# Designing a minibinder for an AraC family regulator

The target is a bacterial transcriptional regulator of the AraC family, possibly a single domain of the full protein. The site comprises its loop residue F28, a helical stretch bearing I70, I73, Y74 and Q77, a loop from T78 to S81, and a helix bearing S84, I85, Q87 and C88.

Target sequence: MAKTDEVVSAKMIPVVQGIVDWIEAHIFDTLSVSAIAKKSGYSHWYFQRQFAMVTGCTLASYVSRRKMTIATIYLTQTQASIQSISQCLGYEGQAAFCRTFHRHFGMSPTRYRRDTPGKESNLQYPLRVGIEIEQERRSAAAAADRDQRMVFGVMTRRAPT

Starting binder, 89 residues: SLLEEVDELEEELKKARANPGGDPEALEELVRRSRRAVKKLMRAILEAGVDSERGRYLKKKFNDLDEKAILVPLAAKQAERERERERER

Folding the sequences together gives this model.
């Protein structure tokens, strides 16, 4: 996929950021790609294409990876049941959640909680579209960096056993 | 506020546990309200920061409410089955 193609419409950057913000506000709901695309005001296909070009991942993949990343927080940092986690993240049932989790991490949520807290190569942080200047971002965004580090930095630590 | 809502739900769940012969529809609604509050707590934990002082407090409230929302309706179901057995004897 031509994700680094500089044909991205500059007007789409704030639209995509607005949709990312909306997804984060509703991450605990059942989300469909069509419902999300509706919020953009653009056609389903056009918006999904622009999302992928701007962000480097598909809309569906972003949502799934975000939910799976949040699931690892609850698996390692709380005693929430797998049923509670799946329901809170908007899955129809625990089976669908467990299949998706296994696809992302190569193991069941129960096994993840027990065995392997640390080396997640498949984590997705909330995207900040259009503000990706690494040096300026780090110097000016101490509070935002602290929030991300507090939420996801703990996920990379081994859970106490 | 969310914490006031959580405290009220915990009190209602305690009362429902103490009176397991209560209205099943009222209990079902209480459980639905409790599950919605659990969702709000999960969100609040992320917003506060999982390792922050507020995040740790919210995790404690979350664990307590989530446990009650699961166990109280199970206890009511067990009590109902026991009453049915007694009537059949």
């Amino acid at each position: 996929m031509a994700k680094t193609d500089e044909v991205v419409s500059a007007k789409m950057i704030p639209v995509v950021q607005g949709i990312v913000d909306w997804i984060e506000a509703h991450i605990f709901d059942t989300l469909s790609v069509s419902a999300i695309a509706k919020k953009s005001g653009y056609s389903h296909w056009y918006f999904q294409r622009q999302f992928a070009m701007v962000t480097g991942c598909t809309l569906a993949s972003y949502v799934s990876r975000r939910k799976m990343t949040i699931a690892t927080i609850y698996l390692t940092q709380t005693q929430a049941s797998i049923q509670s986690i799946s329901q809170c993240l908007g899955y129809e049932g625990q089976a669908a959640f467990c299949r998706t989790f296994h696809r992302h991490f190569g193991m069941s949520p129960t096994r993840y909680r027990r065995d392997t807290p640390g080396k997640e190569s498949n984590l997705q942080y909330p995207l900040r579209v259009g503000i990706e200047i690494e040096q300026e971002r780090r110097s000016a965004a101490a509070a935002a960096d602290r929030d991300q580090r507090m939420v996801f930095g703990v996920m990379t630590r081994r859970a106490p056993t | 506020s969310l914490l006031e809502e959580v405290d009220e739900l915990e009190e209602e769940l305690k009362k429902a546990r103490a009176n397991p012969g209560g209205d099943p529809e009222a209990l079902e609604e209480l459980v639905r309200r409790s599950r919605r509050a659990v969702k709000k707590l999960m969100r609040a934990i992320l917003e506060a920061g999982v390792d922050s002082e507020r995040g740790r407090y919210l995790k404690k409230k979350f664990n307590d409410l989530d446990e009650k929302a699961i166990l109280v309706p199970l206890a009511a179901k067990q009590a109902e089955r026991e009453r049915e057995r007694e009537r059949e004897r």

All structures and binding outcomes here come from computation, and none has been measured. Each step alters the baseline, meaning the best design so far.

## Step 1: D66Y

What does D66Y, in the binder's helix 3, do to binding?

Prediction: Affinity is expected to fall. D66 hydrogen-bonds to the target's S84, whereas the tyrosine variant cannot be placed reliably. A bulky ring probably suits this polar spot less well than a short carboxylate. D66 stays.

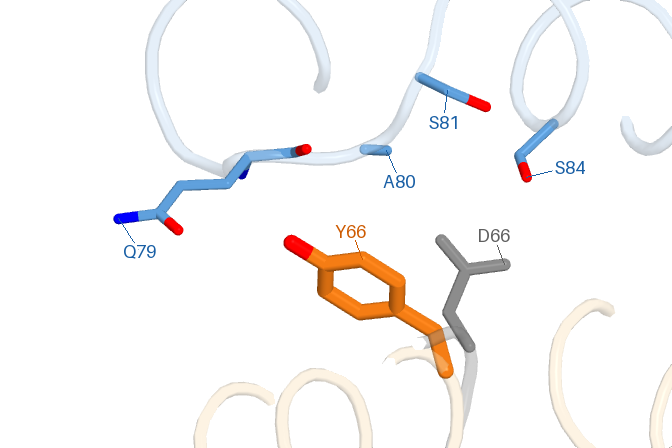
D66Y laid onto the baseline pose near target Q79, A80, S81 and S84, with the old side chain gray, the new one orange and target residues blue. Each close-up shows one of several predicted models, with close polar atoms joined by dashes; the description keeps to bonds found in a majority of the models.

## Step 2: N63D

How does N63D, also in helix 3, compare with the baseline?

Prediction: Binding is improved in the model. N63 only brushes the target's T78 and Q79, and D63 adds a light contact with A80. Aspartate keeps the shape while adding negative charge, which may suit the loop's polar groups, though such faint contacts do not settle the cause. N63D joins the baseline.

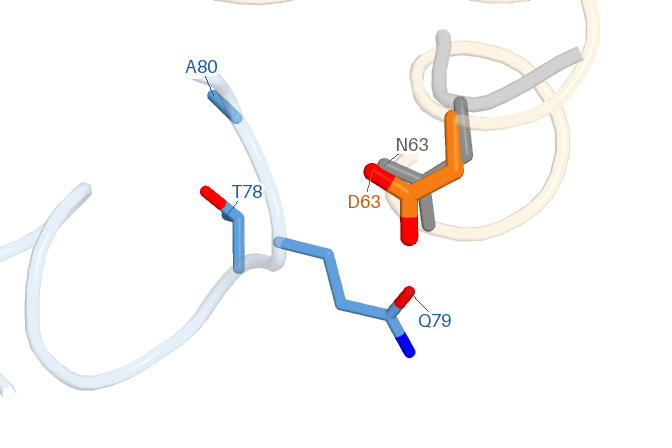
N63D beside target T78, Q79 and A80.

## Step 3: K59F and D63A

What follows from pairing K59F with D63A in helix 3?

Prediction: The pair brings a large predicted loss. K59 rests against the target's T78 and D63 grazes T78 to A80, but the variant's position is uncertain. Removing two charged groups beside a largely polar loop may be costly, although neither change can be blamed alone. Both are dropped.

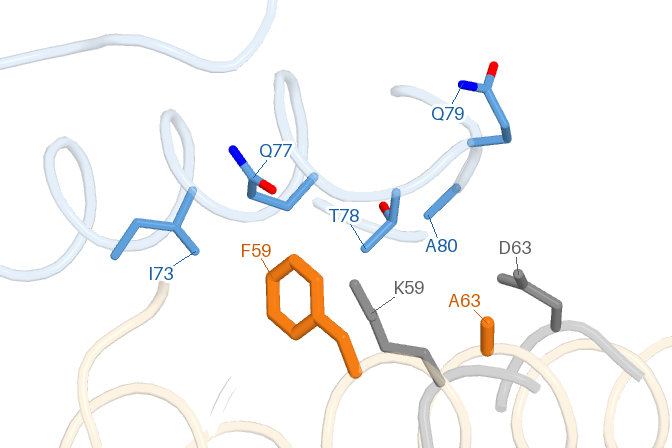
K59F and D63A with target I73, Q77, T78, Q79 and A80.

## Step 4: M42L

What happens with M42L, in helix 2?

Prediction: The change is expected to reduce affinity. M42 lies against the target's F28, Y74 and C88, and its backbone hydrogen-bonds to Y74. Leucine yields no dependable binding arrangement. It is also hydrophobic, so methionine's longer, unbranched shape probably matters. M42 stays.

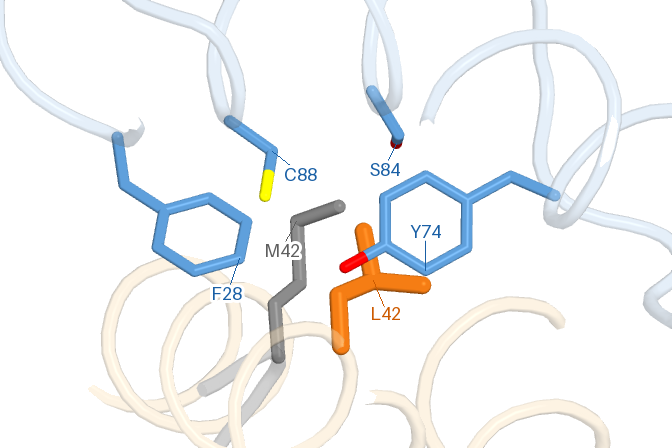
M42L among target F28, Y74, S84 and C88.

## Step 5: L46E and D66F

How does the binder fare with L46E in helix 2 and D66F in helix 3?

Prediction: Predicted affinity is far lower, and the new contacts are unresolved. In the baseline, L46 nestles against the target's I70, I73 and Y74, while D66 bonds to S84. Putting a charge on a hydrophobic patch and a nonpolar ring by a hydroxyl could each contribute. Neither is kept.

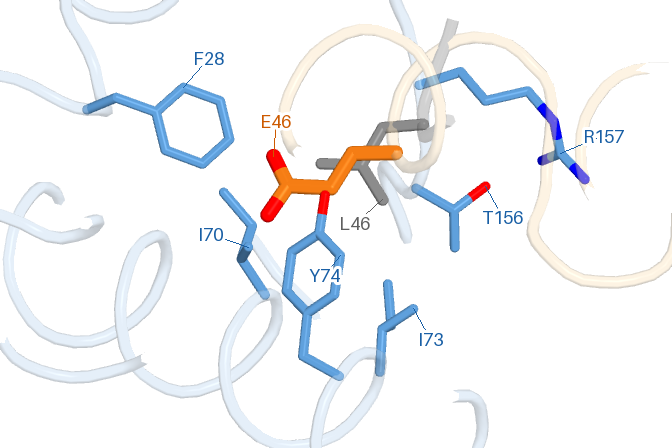
L46E laid onto the baseline pose near target F28, I70, I73 and Y74.

## Step 6: L46F and D66Y

What if the same positions receive L46F and D66Y?

Prediction: Modelled binding is sharply reduced, with no trustworthy placement. D66Y already gave a plain predicted loss on the starting design. This larger one suggests that phenylalanine also fits the target's I70, I73 and Y74 less well than leucine, though the baselines differ. Both changes are discarded.

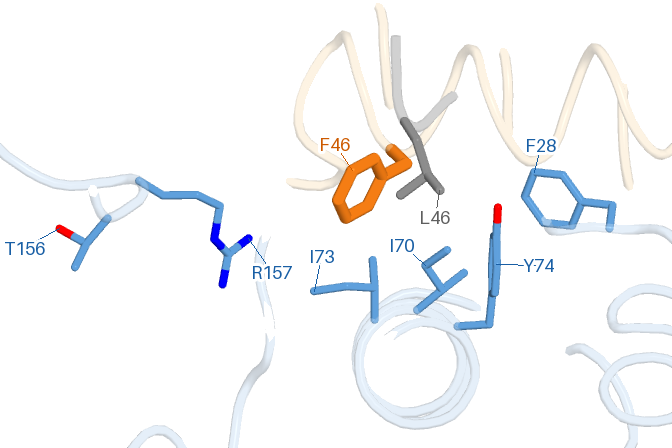
L46F near target F28, I70, I73 and Y74.

## Step 7: I45V

What is the effect of I45V, in helix 2?

Prediction: The result is a predicted loss. I45 makes only glancing contact with the target's Y74, yet the valine variant has no clear pose. That contact explains little; the missing carbon may instead support the binder's own packing. I45 stays.

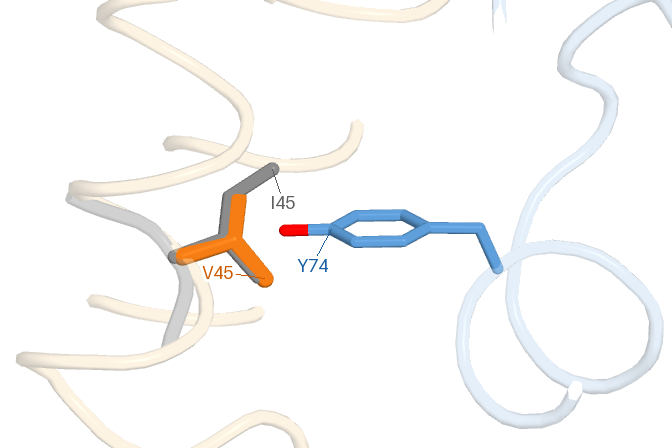
I45V beside target Y74.

## Step 8: L46S and I70V

How do L46S in helix 2 and I70V in the binder's helix 3 act together?

Prediction: They are expected to reduce affinity greatly, and the complex becomes uncertain. Serine is too small and polar to reproduce leucine's packing on the target's hydrophobic patch, while the binder's I70 only skims target S84. That makes L46S the likelier cause, but it is not tested alone. Neither is retained.

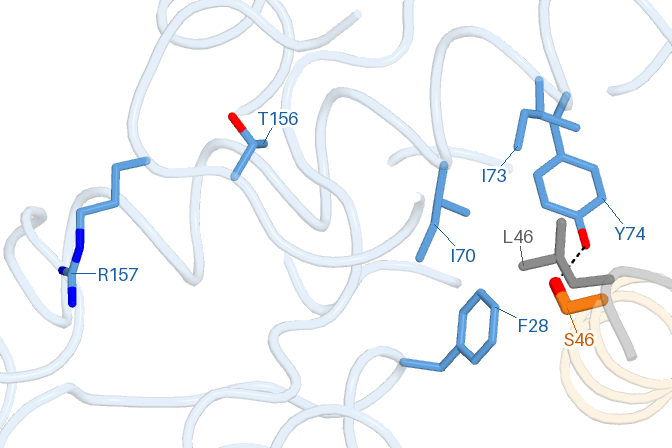
L46S near target F28, I70, I73 and Y74.

## Step 9: M42I and F62W

What comes of M42I in helix 2 with F62W in helix 3?

Prediction: Predicted affinity is much lower, with no reliable docking. M42 normally meets the target's F28, Y74 and C88, and F62 leans on T78 and A80. Isoleucine's branching or tryptophan's bulk could disturb the fit. The baseline stands.

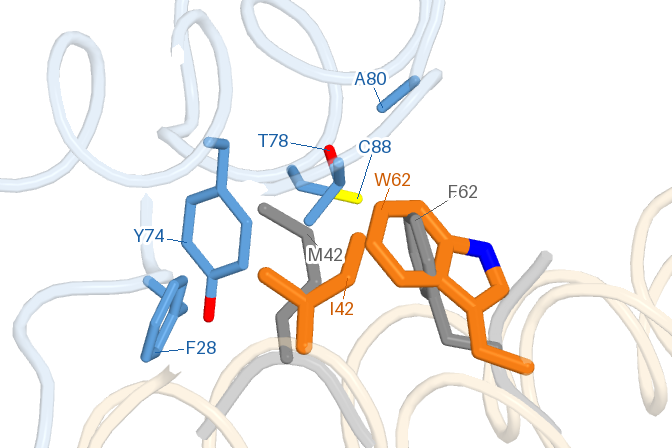
M42I and F62W laid onto the baseline pose with target F28, Y74, T78, A80 and C88.

## Step 10: V50R

What does V50R do in the loop after helix 2?

Prediction: A large predicted loss follows. V50 sits against the target's Q77, while the arginine variant cannot be positioned with confidence. A long, positively charged side chain may be hard to accommodate at this edge. V50 stays.

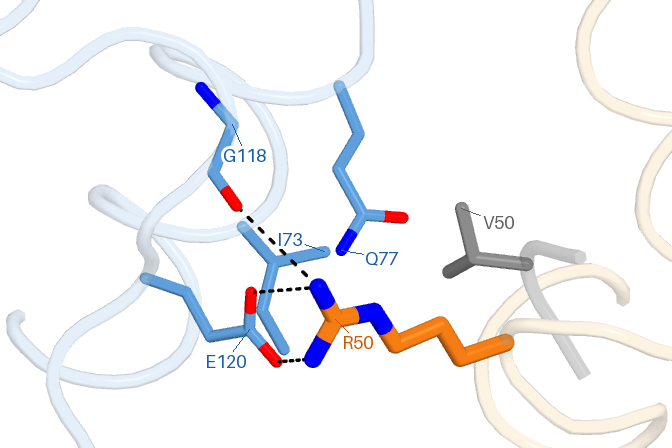
V50R near target I73, Q77, G118 and E120.

## Step 11: V38L and F62L

How does combining V38L in helix 2 with F62L in helix 3 turn out?

Prediction: The combination brings a large predicted gain. V38 lightly contacts the target's C88, and L38 also reaches S84. L62 keeps phenylalanine's contact with T78 but gives up A80. Elsewhere, binder R35 gains a hydrogen bond to target Q87, and binder D66 gains one to S81. Redistributing hydrophobic bulk may let the helices seat better, though the credit cannot be divided. Both changes enter the baseline.

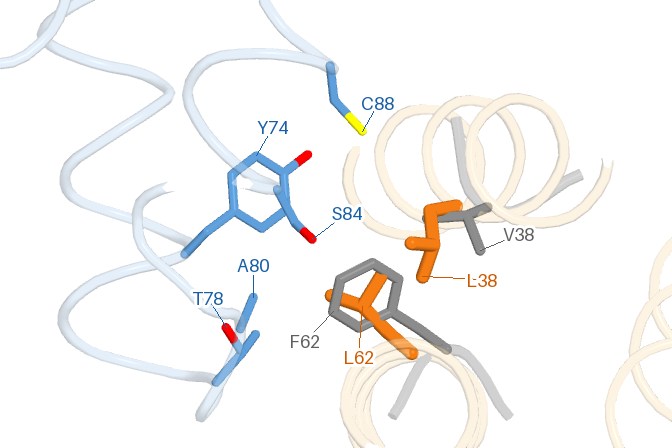
V38L and F62L with target Y74, T78, A80, S84 and C88.

## Step 12: V50G

What happens when the binder's loop carries V50G?

Prediction: Predicted binding is essentially unchanged. V50 now rests on the target's I73 and Q77, whereas glycine just grazes Q77 and Q148. Valine's packing thus seems dispensable, suggesting that V50R suffers from what arginine adds. The baseline keeps V50.

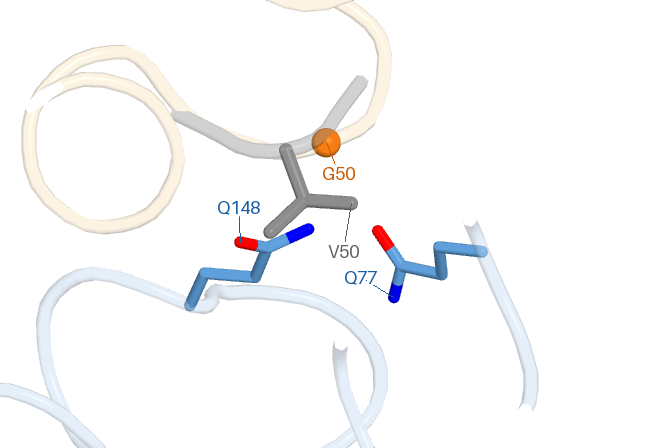
V50G near target Q77 and Q148, with the old binder laid onto the new pose.

## Step 13: D64E and L71K

What do D64E and L71K, both in helix 3, contribute?

Prediction: They are expected to enhance affinity. Neither position touches the target consistently, before or after, so contacts do not explain this. Glutamate generally favors helices more than aspartate, and lysine tolerates solvent better than leucine, so the effect may lie within the binder. Both are carried forward.

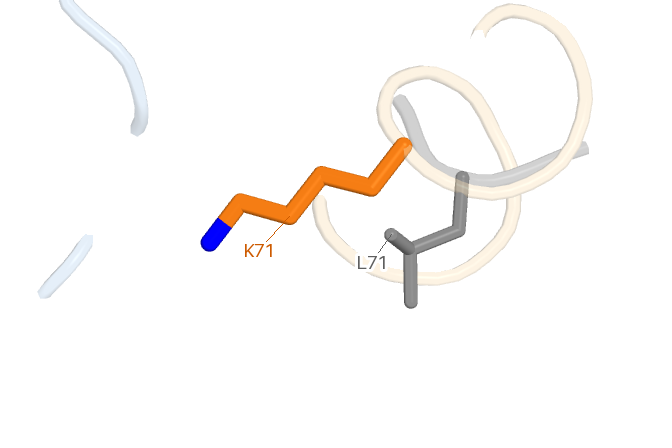
L71K, with the old binder laid onto the new pose and no target residue close enough to draw.

## Step 14: M42A and D66S

What results from M42A in helix 2 together with D66S in helix 3?

Prediction: Modelled affinity is far lower, and no convincing pose emerges. In this baseline, M42 contacts the target's F28, Y74, I85 and C88. D66 hydrogen-bonds to S84 and to both the side chain and backbone of S81. Shortening both residues probably strips away hydrophobic packing and polar anchoring at once. Neither change is kept.

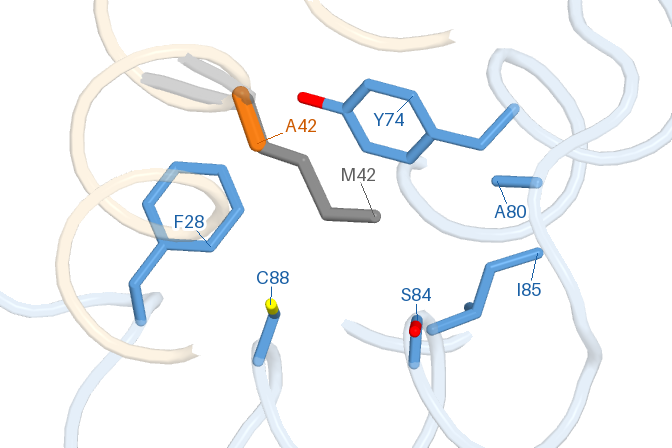
M42A laid onto the baseline pose among target F28, Y74, I85 and C88.

## Step 15: M42E and D66E

How do M42E and D66E at those same positions compare?

Prediction: Predicted binding is reduced, and the binder adopts a different pose. E42 leaves methionine's hydrophobic patch for the target's R128 and I131. E66 abandons the serines, forms salt bridges with target R66 and R128, and touches L123, but lies near the like-charged E24. A charge at 42 plausibly disfavors the original site, and the new contacts apparently do not compensate. Both changes are dropped.

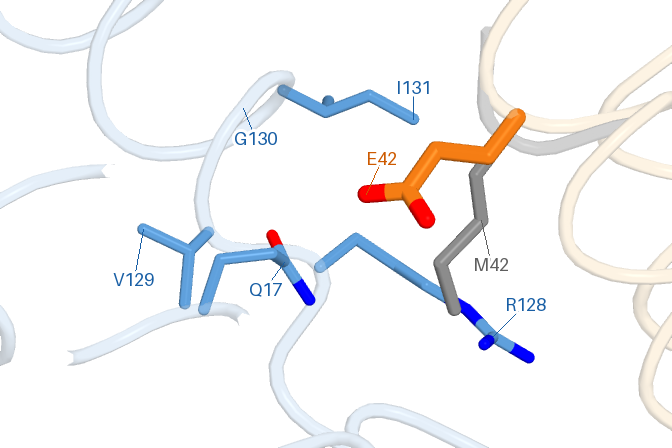
M42E near target R128, V129, G130 and I131, with the old binder laid onto the new pose.

## The best design and what the target favors

The best design comes from step 13 and carries V38L, F62L, N63D, D64E and L71K. Its predicted affinity is far higher than the starting binder's, and its interface is modelled with confidence.

Final sequence: SLLEEVDELEEELKKARANPGGDPEALEELVRRSRRALKKLMRAILEAGVDSERGRYLKKKLDELDEKAIKVPLAAKQAERERERERER

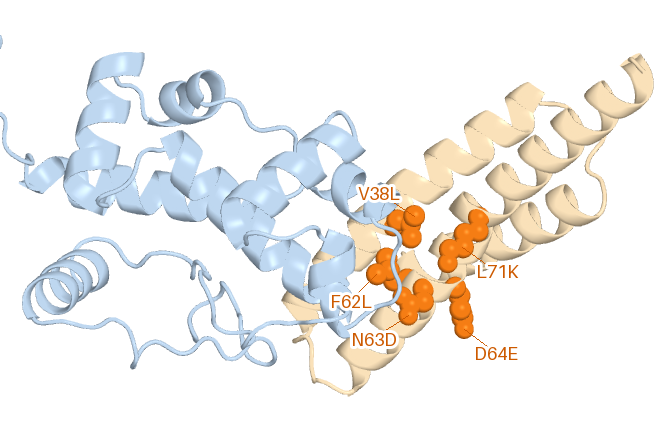
The final complex, with the target pale blue, the binder pale orange and side chains that differ from the start as orange spheres.

The predictions favor a hydrophobic center on helix 2: flexible methionine at 42 against the target's F28, Y74, I85 and C88, and leucine at 46 against F28, I70, I73 and Y74. Binder K39 and R43 also cover F28, and R35 bonds to Q87, although these three are never varied.

On helix 3, they favor polar partners for the target's loop: lysine at 59 bonding to Q77, aspartate at 63 bonding to the Q79 backbone, and aspartate at 66 bonding to S81 and S84. Leucines at 38 and 62 are favored as a pair, as are E64 and K71 away from the interface. Position 50 accepts valine or glycine.

The predictions argue against leucine at 42, valine at 45, arginine at 50 and tyrosine at 66. The other replacements at 42, 46 and 66, along with K59F, D63A and F62W, also look best avoided, though that evidence comes only from paired changes.